The target is a phospholipase from Bacillaceae.

Target sequence: MPRKRKDRRIRRPGFCVFPGYRYCGPGCSGPGEPINAVDAACRAHDECYRIKKDYCACDRAFLKRLKKLQTPETQEGRHAHTLYQYMKVQKTFTCF

Starting antibody Fv, with heavy (HC) and light (LC) chains each numbered sequentially: VH: DVQLVESGGGLVQPGGSRKLSCAASGFTFPFYFDHWVRQAPEKGLEWVAYIPQDGDRAYYADTVKGRFTISRDNPKNTLFLQMTSLRSEDTAMYYCARGGFDPETFLLSSYVWGAGTTVTVSS VL: DIQLTQSPASLAVSLGQRVTISCRASESLLKDGNNYFQWYQQKPGQPPKLLIYAASKLQSGVPARFSGSGSGTDFSLNIHPVEEDDIAMYFCQQLLRLPLTFGGGTKLEIK

Folding the sequences together gives this model.
């Protein structure tokens, strides 16, 4: 089951949670190359959801990548931190 | 300022259907947690449903599972609750609630509730 | 499911007195150093209003006479001094795991 409900292609791109990102957020699915490492992590997470049945394993892997990208020194690092903290809470609701 | 406005309530017969809407406005921070919560007359609060922002998964209280469907329209910043097979025990004020993620403390809190919309299931 | 047991169910106090409302969770709400626990006030005909989040942090715009304490399974809401505007129902809530659950409520009245 590579895609669960993949007629969602009719959703508008650009619901990205950070300005300029291409893969972070609902309906945020490109096109183009990720703009930075956090955006690349979002794309990998989207792809993990698409090809795996275990959403919680995908979320754990995503959190592991985001954890390493956090830093207060750059905007990308602060985006990683915000997204990391948000995903921790969501995972608590959805994966116990 | 931030606001949630519910609509779509009213009187309905047992076995009937209703679709509730929750329009969100004034929110600028892109991370939040959207829920439906209900309160029967002179009773406590009961969580009904949660939907993540990506909309691929939905979670329900056992009391409504199989009868209610939560959904969202992200371009319109609107949350929905489709209710079917309504029973008298579904009579309640229905609130949408948006949990805030505090970017400074990184703590979850439920900052905003709508004023609610009443669903009355009566024959 | 995480059960929240709130006490007392009701109380009446004189203006200026201290009120303590207790809430006990059936399992710990502490995760990664954070308590997933909140207090709400609800007046008749109104939605719940957040008072305290993360067990002890005061929501913006809430008077300093409200405070929260506790961690893990035992939590308290303290009101001192009690004012007329505090006549309401008070609910605790856990936010650790679905289904989200609420305490049964405490009705506060002024003698």
């Amino acid at each position: 089951m590579p895609r669960k409900r993949k007629d969602r292609r009719i959703r508008r791109p650009g619901f990205c949670v950070f300005p300029g990102y291409r893969y972070c957020g609902p309906g945020c699915s490109g096109p183009g190359e990720p703009i930075n490492a956090v955006d690349a992590a979002c794309r990998a997470h989207d792809e993990c959801y698409r090809i795996k049945k275990d959403y919680c394993a995908c979320d754990r892997a995503f959190l592991k990548r985001l954890k390493k990208l956090q830093t207060p020194e750059t905007q990308e690092g602060r985006h990683a931190h915000t997204l990391y903290q948000y995903m921790k809470v969501q995972k608590t609701f959805t994966c116990f | 300022d931030v606001q949630l406005v519910e609509s779509g309530g009213g009187l309905v017969q047992p076995g009937g259907s209703r679709k509730l809407s929750c329009a969100a406005s004034g929110f600028t921070f892109p991370f939040y947690f959207d829920h439906w919560v209900r309160q029967a007359p002179e009773k406590g609060l009961e969580w009904v449903a949660y939907i993540p922002q990506d909309g691929d998964r939905a979670y329900y209280a056992d009391t409504v599972k199989g009868r209610f469907t939560i959904s969202r329209d992200n371009p319109k910043n609107t949350l929905f609750l489709q209710m079917t097979s309504l029973r008298s025990e579904d009579t309640a004020m229905y609130y949408c609630a948006r949990g805030g993620f505090d970017p400074e403390t990184f703590l979850l809190s439920s900052y905003v509730w709508g004023a609610g919309t009443t669903v009355t299931v009566s024959s | 499911d995480i059960q929240l047991t709130q006490s007392p169910a009701s109380l009446a106090v004189s203006l200026g007195q201290r009120v303590t409302i207790s809430c006990r969770a059936s399992e710990s709400l502490l995760k990664d150093g954070n308590n997933y626990f909140q207090w709400y006030q609800q007046k008749p005909g109104q939605p719940p209003k957040l008072l305290i989040y993360a067990a002890s942090k005061l929501q913006s715009g809430v008077p300093a006479r409200f405070s929260g304490s506790g961690s893990g399974t035992d939590f308290s809401l303290n009101i001192h001094p009690v004012e007329e505007d505090d006549i309401a129902m008070y609910f605790c809530q856990q936010l650790l795991r679905l289904p989200l659950t609420f305490g049964g409520g405490t009705k506060l009245e002024i003698k």

All structures and binding effects described here come from computation, not measurement.

## Trial 1: LC Y36F and L95V

Relative to the starting design, our first incumbent, LC Y36F with LC L95V is predicted to make an equivalent binder. LC Y36 only grazes target V89, and without its hydroxyl it has no stable contact. LC position 95 brushes target F93 as either leucine or valine. Trimming such marginal contacts seems to matter little, and the incumbent stays.

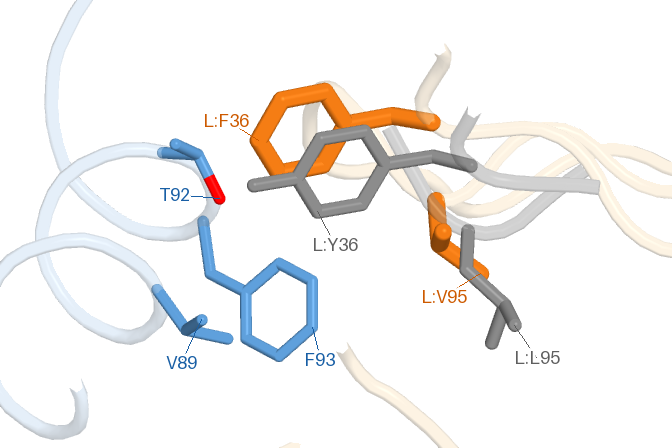
LC L95V and Y36F near target V89, T92 and F93, with old side chains gray, new ones orange and target residues blue. Only one of the repeated predictions is pictured each time, with dashes for its possible hydrogen bonds; the discussion ignores those that don't recur across predictions.

## Trial 2: HC P52W, Y59N, F106L and L108Y

In the modelling, HC P52W, Y59N, F106L and L108Y together appear to impair binding severely. In the incumbent, HC P52 rests against target Q90, HC Y59 against target T94, HC F106 against target H81 and Q85, and HC L108 against target V89. The variant cannot be placed reliably on the target. Reshaping so many contacts along one helix may spoil the fit, but no single swap can be blamed.

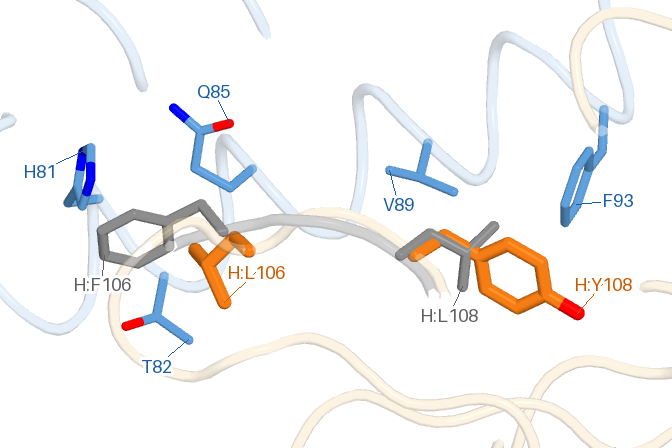
HC F106L and L108Y, laid onto the incumbent's pose, beside target H81, Q85 and V89.

## Trial 3: HC Q53P and G55T

Introduce HC Q53P and G55T, and what you get is a decline in predicted binding. HC Q53 hydrogen-bonds to target Y86, whereas proline, with no polar side chain, can only lean on it. HC position 55 makes no lasting contact either way. HC F31 also loses target F18, and HC R57 loses target T94, so the cost may extend beyond the missing bond.

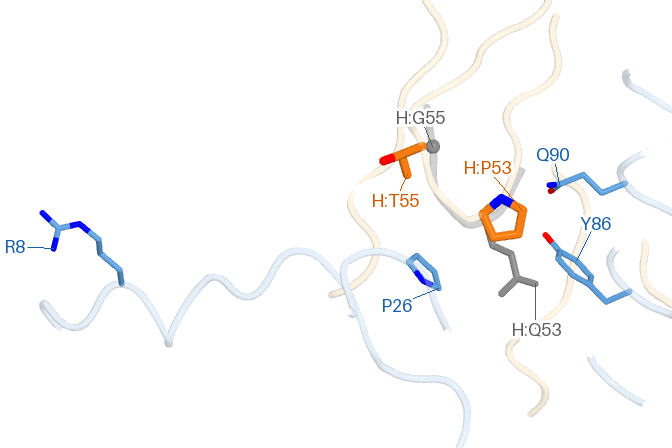
HC Q53P and G55T with target P26, Y86 and Q90.

## Trial 4: LC L95V and L98Y

The variant with LC L95V and L98Y is expected to bind far more weakly than the incumbent. LC L98 originally sits against target F93, which LC L95 merely skims, and the variant has no dependable pose. Since LC L95V is tolerated in trial 1, suspicion falls on the tyrosine, whose rigid ring may not fit beside target F93.

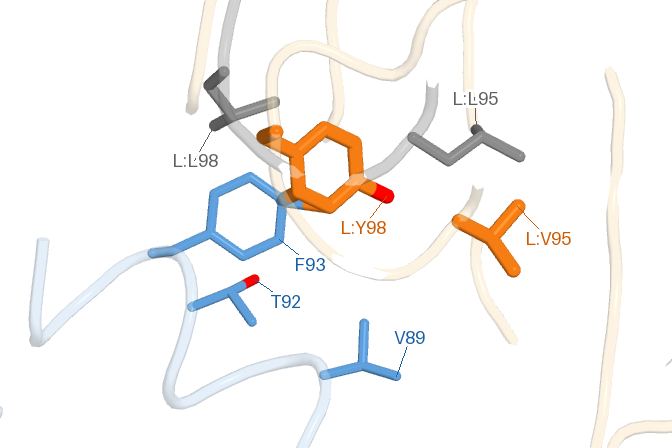
LC L98Y and L95V near target V89, T92 and F93.

## Trial 5: HC P52D and Q53P

Compared with the incumbent, HC P52D with Q53P makes a poorer binder in the prediction. Aspartate keeps little of the contact between HC P52 and target Q90, while the new proline meets target P26 and gives up the hydrogen bond to target Y86. HC F31 again loses target F18, and a new bond from HC D54 to the target G27 backbone apparently cannot compensate. The echo of trial 3 suggests that HC Q53 is worth keeping.

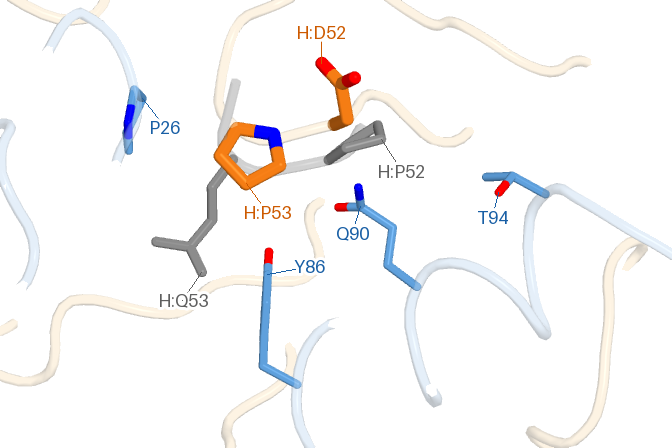
HC Q53P and P52D alongside target P26, Y86 and Q90.

## Trial 6: HC F33L, Y50R and G55R, LC L98I

HC F33L, Y50R and G55R with LC L98I appear to weaken modelled binding greatly. HC F33 spans target Y86, V89, Q90 and F93, and HC Y50 hydrogen-bonds to target Q90 while covering target F93 and T94. LC L98 also meets target F93, whereas HC G55 has no regular partner. No trustworthy pose emerges, plausibly because the swaps remove aromatic surface and bring charge to a largely nonpolar patch.

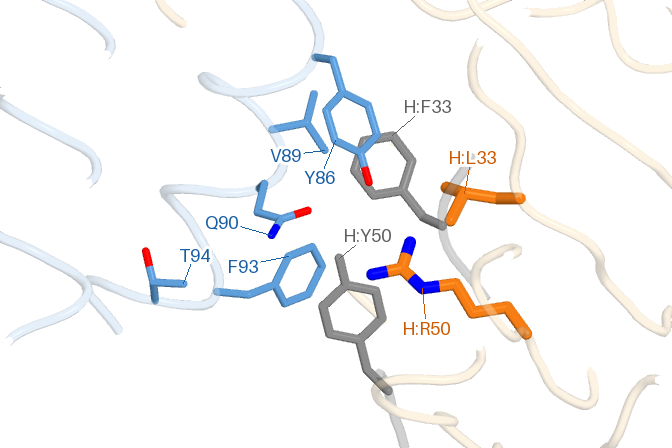
HC F33L and Y50R with target Y86, V89, Q90, F93 and T94.

## Trial 7: HC F106L and LC L98F

Make the swaps HC F106L and LC L98F, and predicted binding falls steeply. One removes a ring from beside target H81 and Q85, and the other adds a ring beside target F93. The variant's position is too uncertain to read new contacts. The result fits the idea that LC position 98 has no room for an aromatic, although HC F106L also belongs to the unfavorable set in trial 2.

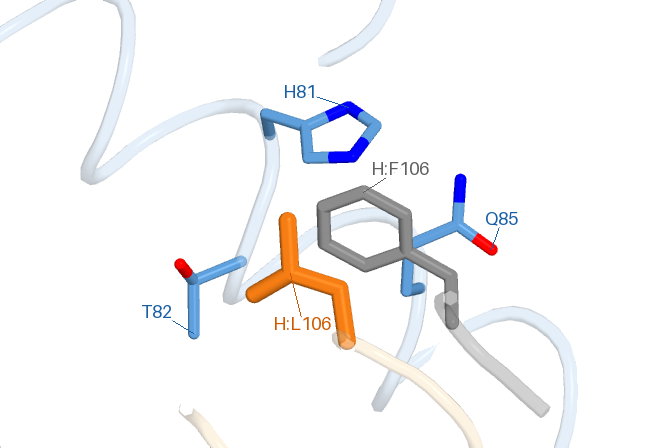
HC F106L next to target H81, T82 and Q85.

## Trial 8: HC Y32I, F33E and F101Y, LC L100Y

A variant carrying HC Y32I, F33E and F101Y with LC L100Y is predicted to show much weaker binding than the incumbent. Beforehand, HC Y32 grazes target Y86, HC F101 lies on target Q85 and Y86, and LC L100 joins HC F33 at target F93. Afterwards there is no convincing pose. Burying glutamate where HC F33 covered the helix is a likely cost, though the other swaps may contribute.

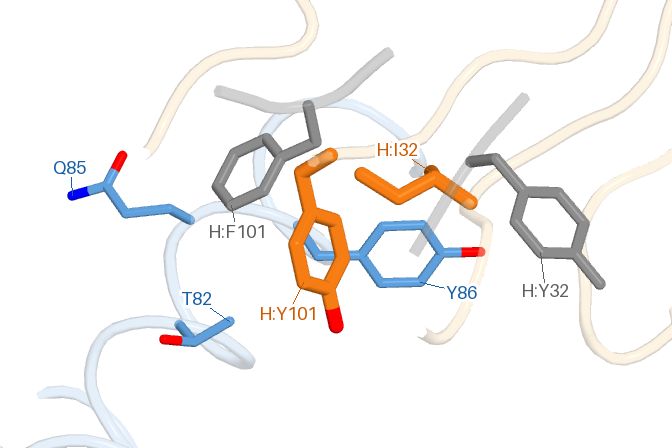
HC F101Y and Y32I, laid onto the incumbent's pose, near target T82, Q85 and Y86.

## Trial 9: HC D56N and R57Q

Relative to the incumbent, HC D56N with R57Q yields a better predicted binder. HC D56 has no stable contact, but HC N56 forms a backbone hydrogen bond to target Y55. HC Q57 stays against that tyrosine while surrendering arginine's hydrogen bonds to target Y49 and T94 and its salt bridge with target D59.

Elsewhere, HC Y32 gains a backbone bond to target Y86, HC W47 replaces LC R97 against target F96, and HC D54 approaches the similarly charged target D46. A better overall seating may outweigh the lost salt bridge. Both swaps enter the new incumbent.

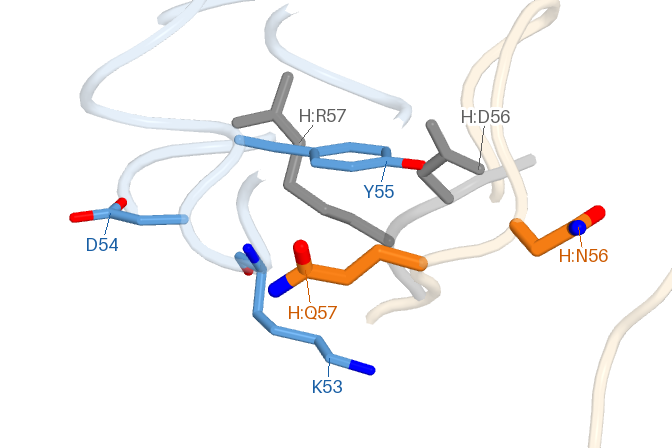
HC R57Q and D56N near target K53, D54 and Y55, with the old binder laid onto the new pose.

## Trial 10: HC F29N and F106H

HC F29N and F106H together appear to improve computed binding. HC position 29 has no persistent contact before or after. Histidine at HC 106 keeps a flat ring against target H81 and Q85, and its polarity may suit those neighbors. HC D54 also leaves target P26 and hydrogen-bonds to target Q90, while HC F31 loses target L83. The contacts do not reveal which swap helps, and both are carried forward.

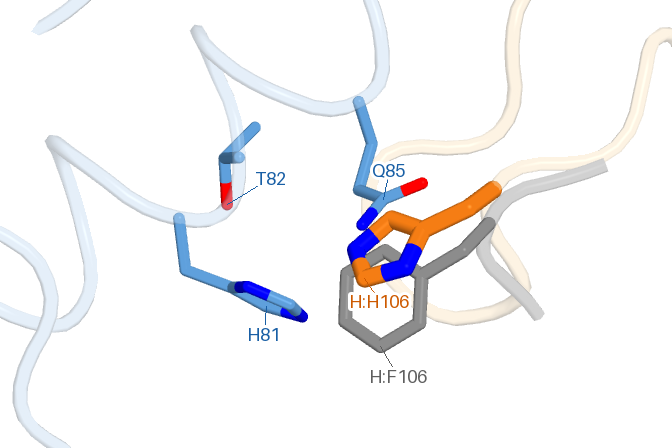
HC F106H beside target H81, T82 and Q85.

## Trial 11: HC Y32H and Y59F, LC L96A and R97Q

Introduce HC Y32H and Y59F with LC L96A and R97Q, and the prediction is a large decline in binding. HC H32 retains the backbone bond to target Y86, and HC F59 still covers target T94 and F96. LC position 97 remains peripheral, but LC A96 loses the backbone bond that leucine made to target T92. The bond from HC D54 to target Q90 also disappears. A side chain swap may thus disturb a backbone contact, although these modest changes hardly explain so large a drop.

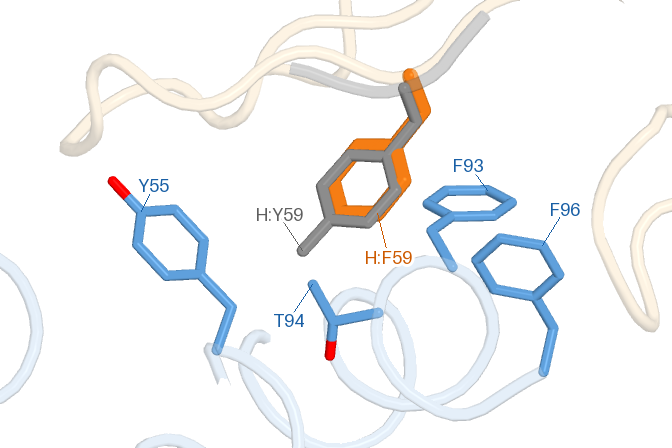
HC Y59F among target Y55, F93, T94 and F96.

## Trial 12: HC F31L, Q53D and D54T, LC L98A

With HC F31L, Q53D and D54T plus LC L98A, expected binding is far weaker than the incumbent's. HC L31 keeps target V17 and Y86 but no longer reaches target F18 and T82. HC D53 loses the hydrogen bond to target Y86, and HC T54 trades the bond to target Q90 for contact with target Y49. LC A98 still touches target F93 and F96, with less surface to offer. Thinner hydrophobic packing and lost hydrogen bonds probably add up.

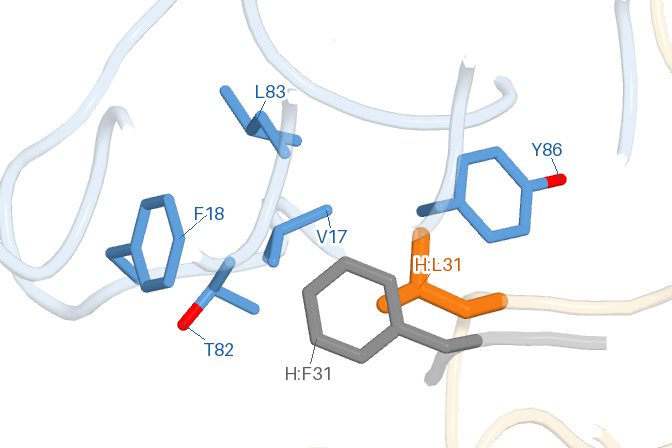
HC F31L with target V17, F18, T82, L83 and Y86.

## Trial 13: HC F101L and LC L98I

Against the incumbent, HC F101L with LC L98I is modelled as a poorer binder. HC L101 holds target Q85 and Y86 but lets go of target V89. LC I98 keeps target F93 but loses target F96, as does neighboring LC P99. Isoleucine branches closer to the backbone than leucine, so shape may matter here even at equal size.

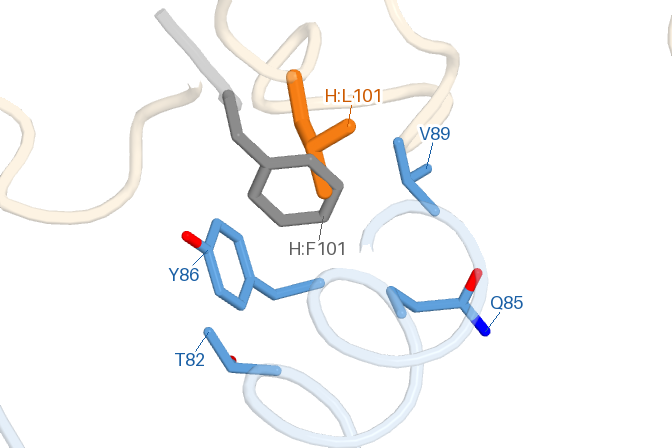
HC F101L near target T82, Q85, Y86 and V89.

## Trial 14: HC F33W, D54T and G99I, LC K31Y

HC F33W, D54T and G99I with LC K31Y appear to strengthen predicted binding. HC W33 preserves the contacts with target Y86, V89, Q90 and F93, and adds a hydrogen bond to target Q90 that phenylalanine cannot make. HC T54 gives up its own bond to that glutamine, settles on target P26 and removes a negative charge near target D46. LC Y31 removes a positive charge near target K91 and lies along target K88. HC I99 makes no sustained contact, just like the glycine.

Better packing and less repulsion are both plausible, but no swap is isolated, and HC D54T also features in trial 12. All four pass into the incumbent.

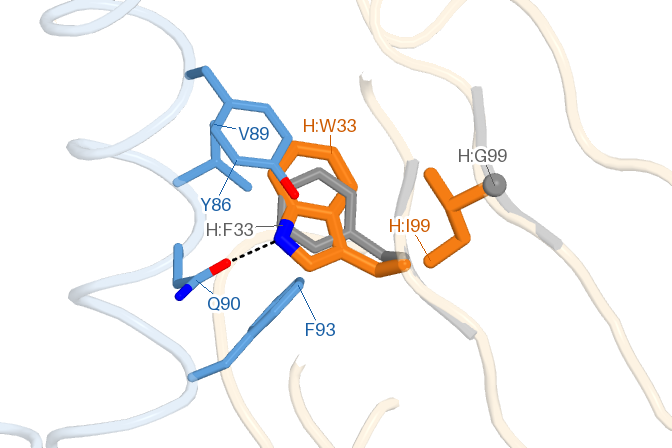
HC F33W and G99I with target Y86, V89, Q90 and F93.

## Trial 15: HC N56D and LC Y31K

Restore two starting residues with HC N56D and LC Y31K, and you get essentially no shift in predicted binding. HC D56 keeps the backbone bond to target Y55, adding another hydrogen bond there and a salt bridge with target K53. LC K31 abandons target K88 and again sits near positive target K91. A gain and a loss may cancel, or both may be small. The incumbent is retained.

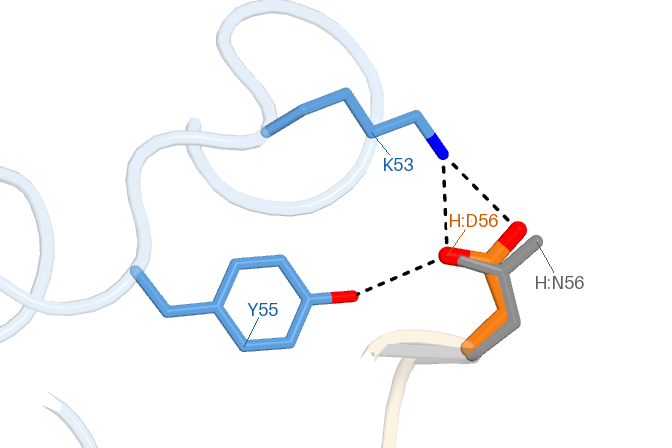
HC N56D beside target K53 and Y55.

## Trial 16: HC Y50D and LC P99A

The variant with HC Y50D and LC P99A is expected to show far weaker binding than the incumbent. HC Y50 presses on target F93 and LC P99 on target F96, and neither replacement maintains a contact. HC W47 also loses target F96, while HC P52 and Q57 lose interactions with target Y55. Uncovering these aromatic residues probably costs more than new contacts with target V89 and T92 return.

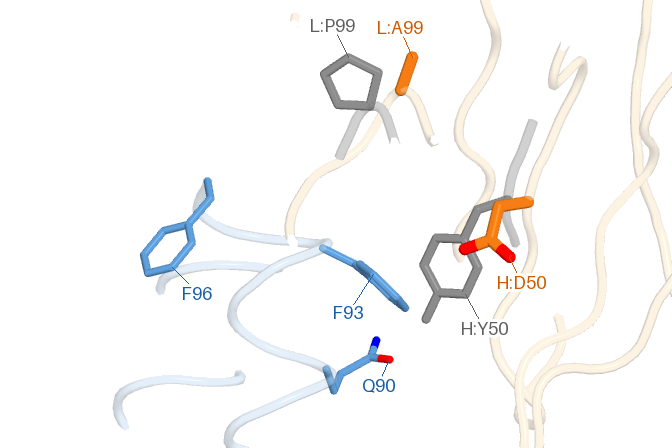
HC Y50D and LC P99A near target Q90, F93 and F96.

## What the target wants

The best design is the incumbent from trial 14, predicted to bind far better than the start. It carries HC F29N, F33W, D54T, D56N, R57Q, G99I and F106H, plus LC K31Y.

Final sequence: VH: DVQLVESGGGLVQPGGSRKLSCAASGFTNPFYWDHWVRQAPEKGLEWVAYIPQTGNQAYYADTVKGRFTISRDNPKNTLFLQMTSLRSEDTAMYYCARIGFDPETHLLSSYVWGAGTTVTVSS VL: DIQLTQSPASLAVSLGQRVTISCRASESLLYDGNNYFQWYQQKPGQPPKLLIYAASKLQSGVPARFSGSGSGTDFSLNIHPVEEDDIAMYFCQQLLRLPLTFGGGTKLEIK

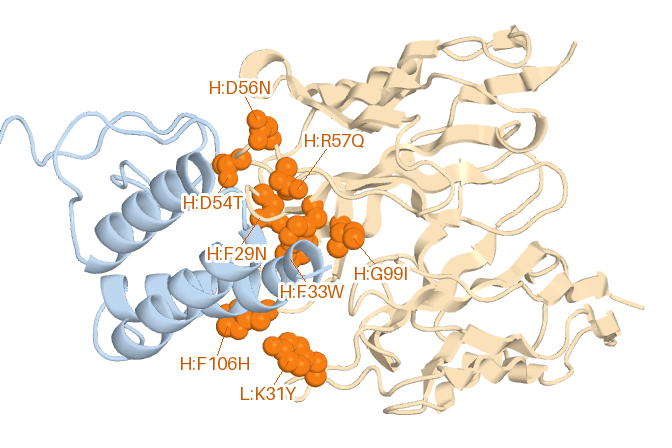
The whole final complex, with the target pale blue, the binder pale orange and side chains that differ from the start as orange spheres.

The predictions favor rings along the target helix that bears Q85, Y86, V89, Q90 and F93. HC W33 combines broad coverage with a hydrogen bond, HC F31 reaches across to target V17 and F18, and HC F101 and H106 meet target Q85. HC Q53 supplies a neutral hydrogen-bonding partner for target Y86.

Around target F93 and F96, they favor a closely fitted nonpolar surround of HC W47, Y50 and Y59 with LC L98, P99 and L100, supported by the backbone bond from LC L96 to target T92. At the edges, neutral HC T54, N56 and Q57 and LC Y31 suit the modelled interface, although HC D56 paired with LC K31 does about as well.

Because every trial combines swaps, advice on single positions remains an inference. With that limit, the predictions argue against charge at HC 33 or 50, proline or aspartate at HC 53, leucine in place of the rings at HC 31, 33, 101 or 106, and replacing LC L98, especially with an aromatic.